Nanobody variants against a DUF433 domain-containing protein

The target was a DUF433 domain-containing protein from unclassified Casjensviridae, possibly a single domain of it: MTEPLVTIQDVRSAGFCVPGIKRVCASYNLDLRALVKTGLPLNEVEAINDIHVQRVVTKTKERIAHGEQ

The starting binder was a nanobody of 124 residues: QVQLVESGGGLVQAGGSLRLSCAASGFTSSIFNYAWFRRAPGKEREFVAAINELLEDTFYTDSVKGRFTISRDHAKNTVSLQMNSLRPEDTAVYYCAALNSPLRVSSVSDVDYWGQGTRVTVSA

Structure prediction before any mutation:
Amino acid sequence: MTEPLVTIQDVRSAGFCVPGIKRVCASYNLDLRALVKTGLPLNEVEAINDIHVQRVVTKTKERIAHGEQ
Amino acid sequence: QVQLVESGGGLVQAGGSLRLSCAASGFTSSIFNYAWFRRAPGKEREFVAAINELLEDTFYTDSVKGRFTISRDHAKNTVSLQMNSLRPEDTAVYYCAALNSPLRVSSVSDVDYWGQGTRVTVSA
Repeated sequence: MTEPLVTIQDVRSAGFCVPGIKRVCASYNLDLRALVKTGLPLNEVEAINDIHVQRVVTKTKERIAHGEQ
Repeated sequence: QVQLVESGGGLVQAGGSLRLSCAASGFTSSIFNYAWFRRAPGKEREFVAAINELLEDTFYTDSVKGRFTISRDHAKNTVSLQMNSLRPEDTAVYYCAALNSPLRVSSVSDVDYWGQGTRVTVSA
């Protein structure tokens, strides 16, 4: 079974601006290119103890619950 | 709100070069892509080139690859289009565009902000 992915659209839906996305990815060593091109594993993103990042995780889970990719 | 102001258009002979510039102002932190579109006489606006704000990847329509270069100056908050080896079929009004969409770079309907356009005429 494939791991659910956090997408750049989830990040946008959570209200992040461009500088904010860059800073979060740098702060938590997240692969920005992978986020934009393919997505990041949900389990890796969900492990981050940051309220703004957890808002992204919520968007991902909502999207998956509605049958979207 | 975001404002886009194009400059650099003009008349040039085939084989010549022009550099277009687009000054972006306002609340630009929400913009994920900048692009250039063009409208030739009697035609609809078509995608020319785009640059992604996150990755700085560039994309071009096939007919301009190798001749046009899109670039970004974050300090001046400008987007430029260097147009080399110009042809008469490049004659058009060129529009700067800004998109809130992180993945869509080629659809007119997804453009959130348009400039007023700058005219480029390429004579034979």

Residues are numbered sequentially along each chain, without an antibody scheme. All structures and outcomes here were computed, and none was checked by experiment.

The site was mostly helical, mixing hydrophobic side chains with basic ones. From the nanobody's CDR1, Ser29 made a backbone-to-backbone hydrogen bond with target Val18, and Phe32 lay against target Arg12, Val18 and Ile21. In CDR2, Glu53 met target Val18 and Lys22, Leu54 sat among target Ile8, Val18, Ile21 and Val36, Leu55 rested on target Leu32, Arg33 and Val36, and Asp57 paired with target Arg33 and Lys37. In CDR3, Asn100, Pro102 and Leu103 together covered target Ile8 and Arg12. Each variant was made from, and compared with, the best design so far, called the template.

Ser30Asn, in CDR1, ranked higher than the start. The serine had no stable contact with the target, whereas the asparagine brushed its Phe16 and Cys17, and binder Ser29 now leaned on that cysteine. The longer side chain may have helped the two loops settle together. This variant became the template.

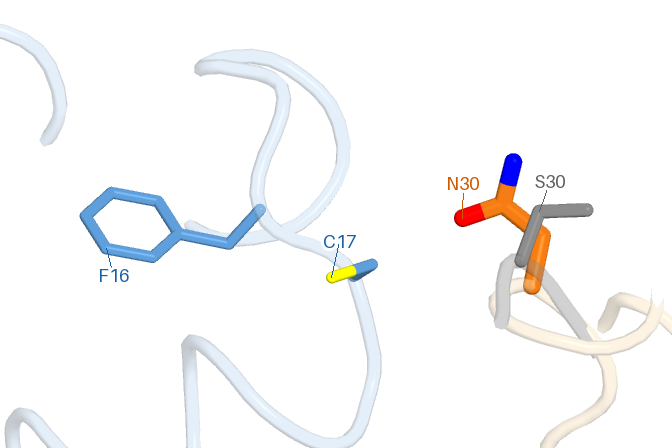
Ser30Asn near target Phe16 and Cys17, with the old side chain in gray, the new one in orange and target residues in blue. Each close-up shows one of several predicted models, with close polar atoms joined by dashes; the text follows the consensus of the predictions, so the two can differ.

Ser29Lys + Leu54Phe was a far poorer predicted binder. In the template, Ser29 adjoined target Cys17 and Val18, while Leu54 nestled among target Ile8, Val18, Ile21, Lys22 and Val36. The variant could not be placed reliably. A positive charge near a basic surface or a ring in a tight space could have been responsible, but the pair did not distinguish them.

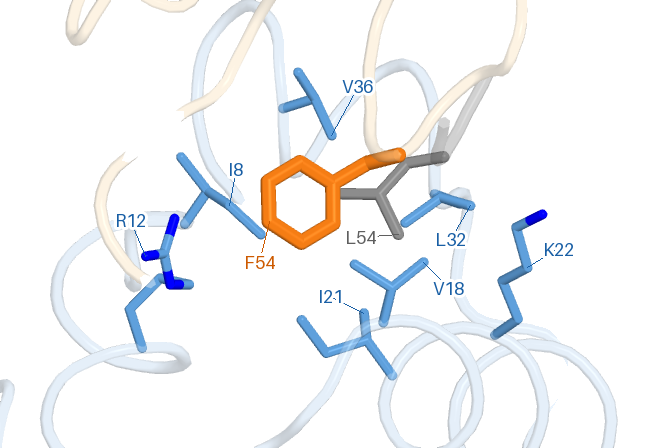
Leu54Phe among target Ile8, Val18, Ile21 and Val36.

Asp57Leu + Leu103Phe was predicted to diminish binding. Asp57 had formed salt bridges with target Arg33 and Lys37, which leucine cannot do, and Leu103 had only grazed target Gln9. Losing the charge was a plausible cause, though the binding geometry was uncertain and neither mutation was tested alone.

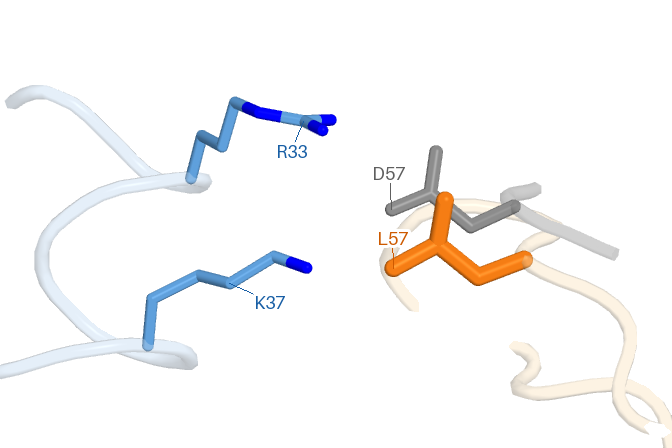
Asp57Leu beside target Arg33 and Lys37.

Leu54Trp ranked far lower than the template. It put the largest side chain where leucine had fitted between the target's isoleucines and valines, and no dependable complex emerged. Tryptophan is also hydrophobic, so size or shape was the likely difficulty.

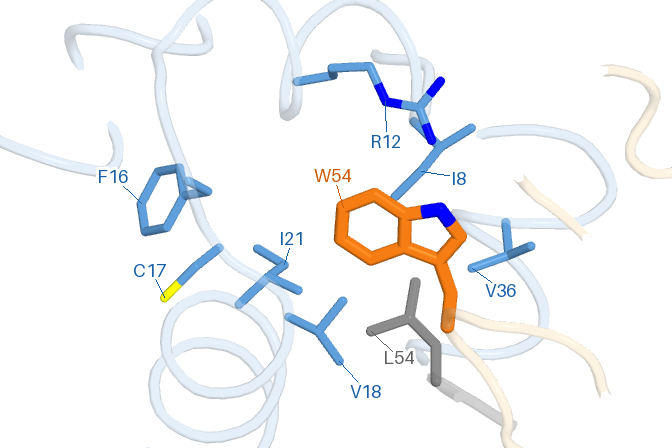
Leu54Trp with target Ile8, Phe16, Val18, Ile21 and Val36.

Phe32Gln + Leu55Val was markedly inferior by the score. The first mutation replaced the ring lying on target Arg12, Val18 and Ile21 with a polar amide. The second shortened a side chain that had reached target Leu32, Arg33, Val36 and Lys37. Both probably gave up hydrophobic packing, but there was no trustworthy structure to show it, and their effects could not be separated.

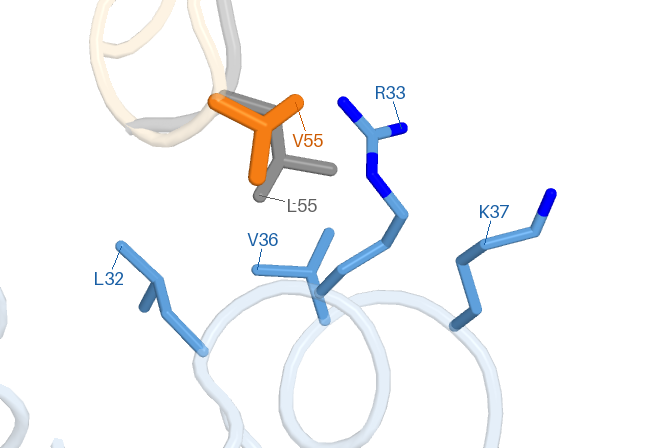
Leu55Val against target Leu32, Arg33, Val36 and Lys37.

Asn100Arg, in CDR3, left the ranking essentially unchanged. Both residues made a backbone hydrogen bond to target Arg12, which suggested that the side chain mattered little here. The template kept its asparagine.

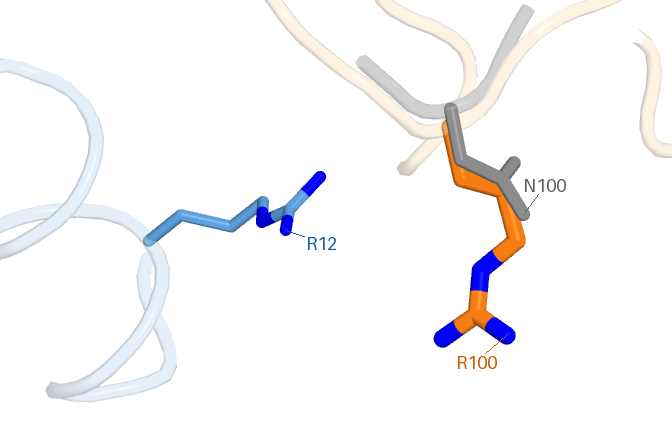
Asn100Arg next to target Arg12.

Leu55Glu + Ser101Gln was expected to be a weaker binder. The glutamate still touched target Arg33 and Val36 and gained a salt bridge with target Lys37, but it lost target Leu32, and binder Glu53 no longer rested on target Val18. Position 101 only skimmed target Arg12 with either residue. The new charge pair apparently did not repay the lost packing, although the glutamine may also have contributed.

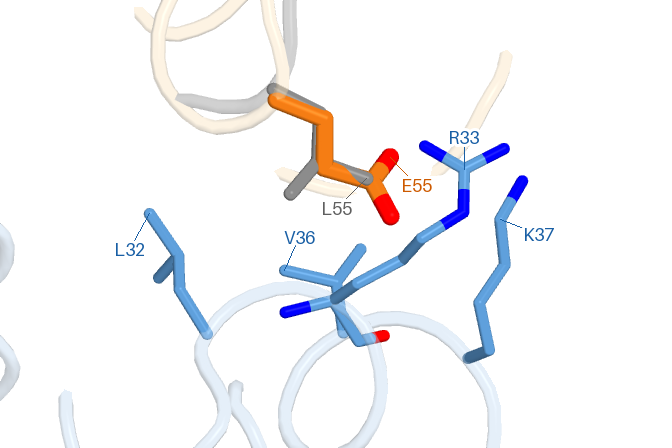
Leu55Glu with target Leu32, Arg33, Val36 and Lys37.

Leu54Phe, on its own, was predicted to diminish binding sharply. Leucine's fit against target Ile8, Val18, Ile21, Lys22 and Val36 gave way to an unresolved binding mode, as might happen if a rigid ring were too large for the space. This mutation was thus sufficient to account for the earlier result with Ser29Lys, whose own effect remained unknown.

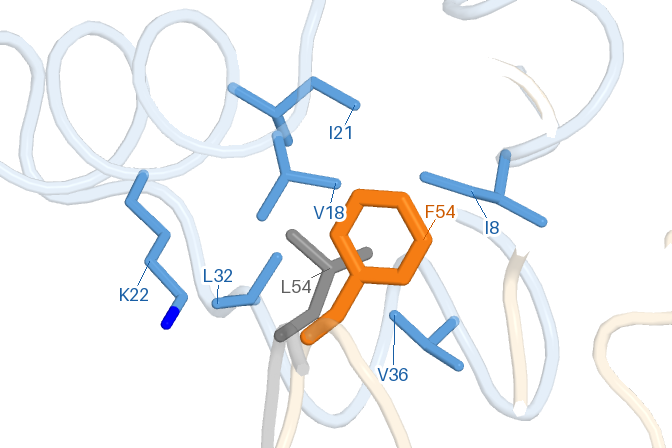
Leu54Phe amid target Ile8, Val18, Ile21, Lys22, Leu32 and Val36.

Ser29Asp + Leu103Asn was a better predicted binder. Asp29 preserved the backbone bond to target Val18 and the contact with target Cys17, and extended to target Pro19. In CDR3, Asn103 hydrogen-bonded to target Gln9, which the leucine had scarcely reached. An acid plausibly suited the basic site, and one amide can pair with another, so either mutation could have helped. Both entered the template.

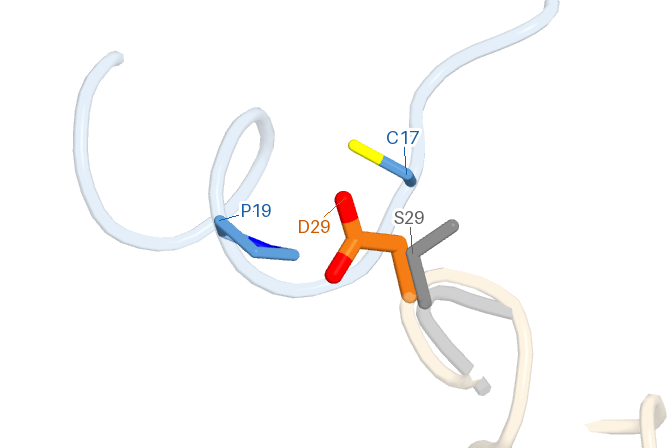
Ser29Asp beside target Cys17 and Pro19.

With Leu54Thr, the design ranked far lower. Threonine is smaller and more polar than leucine, and presumably could not fill the hydrophobic space around target Ile8, Ile21 and Val36, though the modelled complex was too uncertain to confirm this. Shrinking this side chain had now fared as badly as enlarging it.

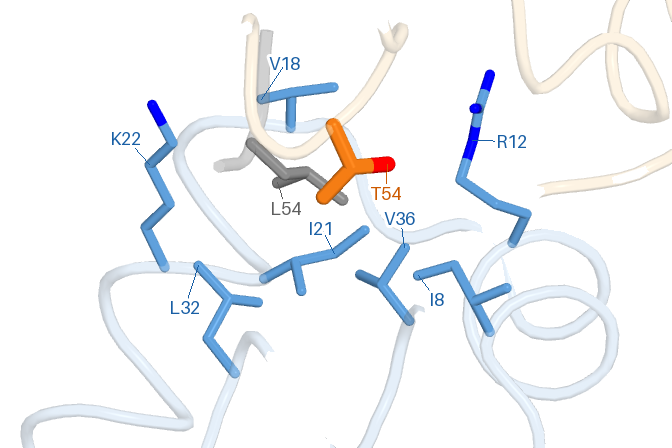
Leu54Thr among target Ile8, Val18, Ile21 and Val36.

Asn103Arg came out about level with the template. The hydrogen bond to target Gln9 disappeared, and the arginine found no lasting partner on the target. That bond therefore seemed dispensable, which hinted, without proving it, that the earlier gain owed more to Asp29 or to removing the leucine. Asn103 stayed.

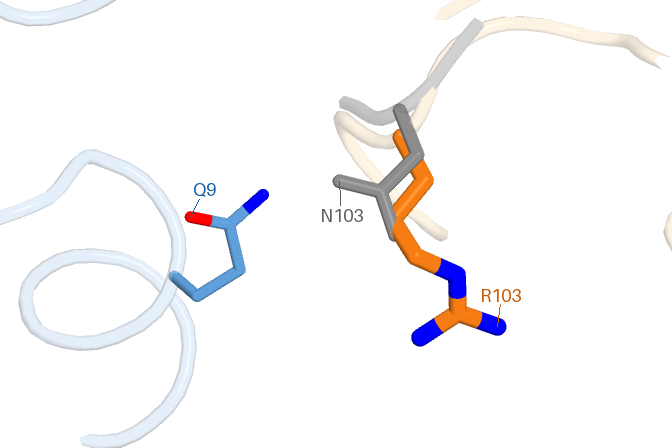
Asn103Arg near target Gln9.

Phe32Ser + Glu53Asp was expected to be a much weaker binder. Serine removed the ring that had covered target Arg12, Val18 and Ile21. Aspartate shortened a residue that had lain on target Val18 and made a backbone hydrogen bond to target Lys22. No reliable arrangement was found for the variant. Both pairs that removed the Phe32 ring had now done very poorly, suggesting that it mattered, though neither isolated it.

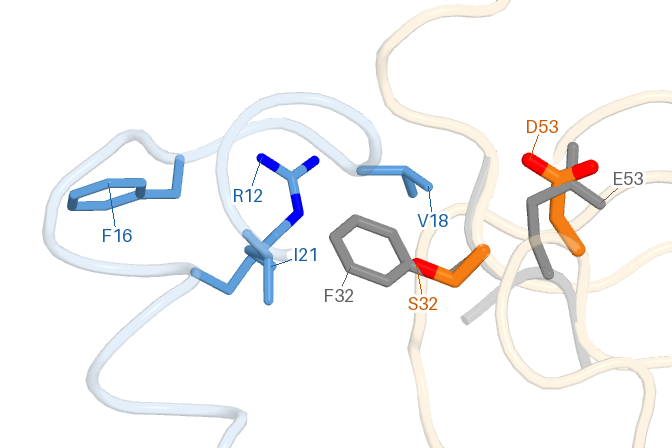
Phe32Ser + Glu53Asp laid onto the template's pose, with target Arg12, Phe16, Val18 and Ile21.

Asn52Met + Glu53Val, both in CDR2, was superior by the score. Position 52 had no consistent target contact before or after. Val53 stayed on target Val18 but lacked the backbone bond to target Lys22. Elsewhere, binder Asn30 gained a hydrogen bond to target Arg12 and binder Phe32 reached target Cys17, while binder Asp57 lost its salt bridge to target Arg33. A small hydrophobic residue may have matched Val18 better than an acid did, although the methionine could have acted indirectly. Both were carried forward.

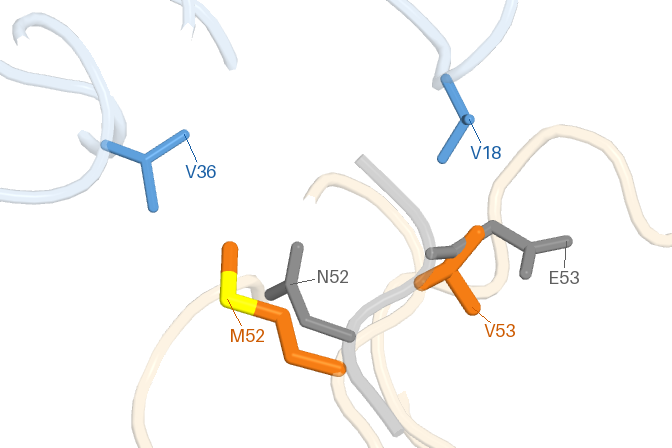
Asn52Met + Glu53Val with target Val18 and Val36.

Asn30Asp + Leu99Ser was predicted to boost binding. Residue 30 still lay against target Arg12, but its hydrogen bond became a salt bridge, adding charge attraction with almost no change in shape. Position 99, in CDR3, had no regular contact with the target in either form. The salt bridge was the more evident explanation, though it was not tested separately. The template took both mutations.

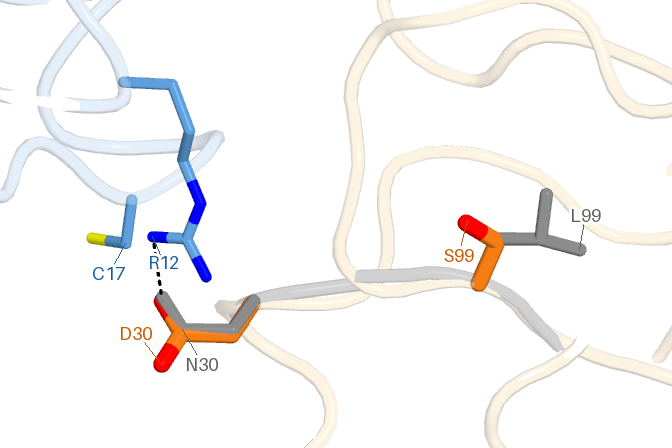
Asn30Asp + Leu99Ser with target Arg12 and Cys17.

Val53Tyr gave a far poorer predicted binder. The compact valine had sat against target Val18, and with tyrosine the nanobody could not be positioned with any certainty. Since glutamate had also been accommodated here, the bulk of the ring was the probable obstacle.

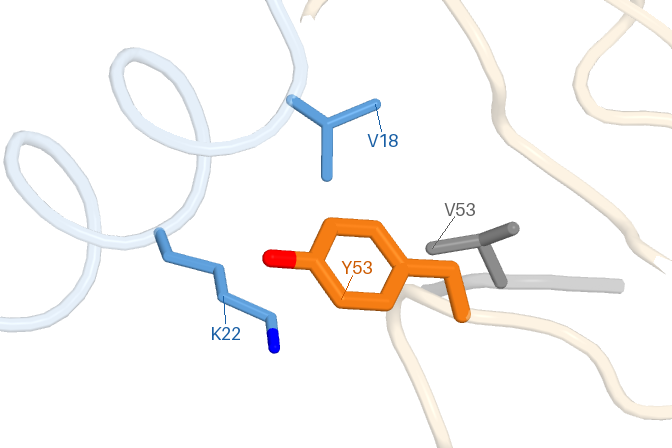
Val53Tyr beside target Val18 and Lys22.

Phe32Tyr + Asn103Ile ranked lower. Tyr32 retained target Arg12, Val18 and Ile21 and added a hydrogen bond to the backbone of target Phe16, but lost touch with target Cys17. Ile103 leaned on target Gln9 in place of hydrogen-bonding to it. Burying a hydroxyl may have cost more than its bond returned, but the contacts did not settle which mutation was responsible. Neither was kept.

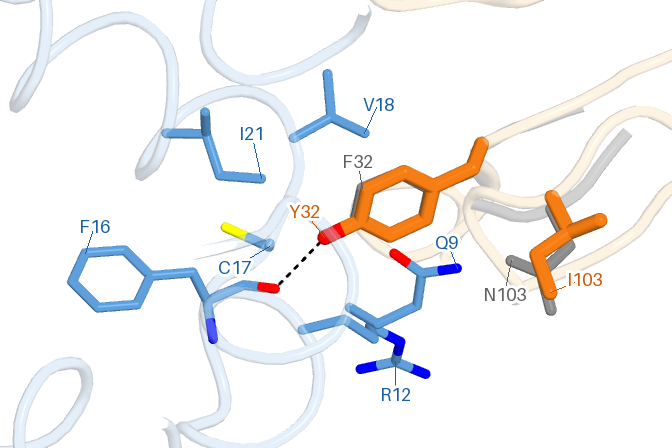
Phe32Tyr + Asn103Ile with target Gln9, Arg12, Phe16, Cys17, Val18 and Ile21.

The best design overall differed from the start by Ser29Asp + Ser30Asp + Asn52Met + Glu53Val + Leu99Ser + Leu103Asn. It ranked far higher than the start, and its interface was predicted with confidence.

Its sequence was: QVQLVESGGGLVQAGGSLRLSCAASGFTDDIFNYAWFRRAPGKEREFVAAIMVLLEDTFYTDSVKGRFTISRDHAKNTVSLQMNSLRPEDTAVYYCAASNSPNRVSSVSDVDYWGQGTRVTVSA

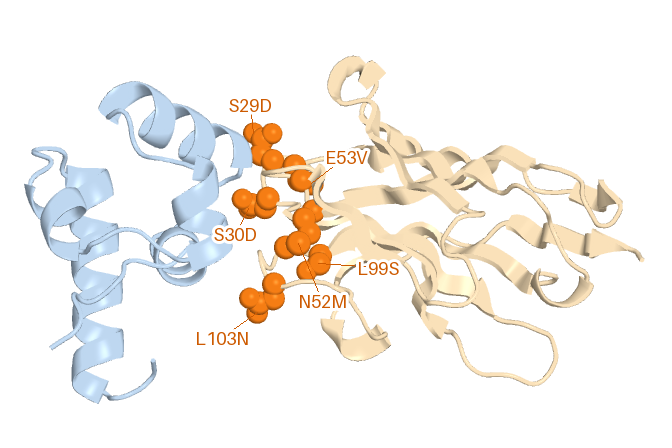
The whole final complex, with the target in pale blue, the binder in pale orange and the side chains that differ from the start as orange spheres.

For this target, the predictions favored a closely fitted hydrophobic center. The clearest requirement was leucine at binder position 54, against target Ile8, Ile21, Lys22 and Val36. Beside it they favored a compact valine at 53 and, on evidence from paired mutations, phenylalanine at 32 and leucine at 55. Around that center they favored acids, with Asp30 facing target Arg12, Asp57 facing target Lys37, and Asp29 lying along target Cys17 and Pro19 while its backbone bonded to target Val18. Binder Pro102 supplied further packing but was never varied, positions 100 and 103 accepted arginine without benefit, and Met52 and Ser99 had no demonstrated role of their own.

The predictions argued against aromatic rings at binder positions 53 and 54 and a small polar residue at 54. More tentatively, they also disfavored polar substitutions at 32, a shorter or charged residue at 55, and removal of the acid at 57. Variants that gained a polar bond while giving up some of the central packing ranked lower.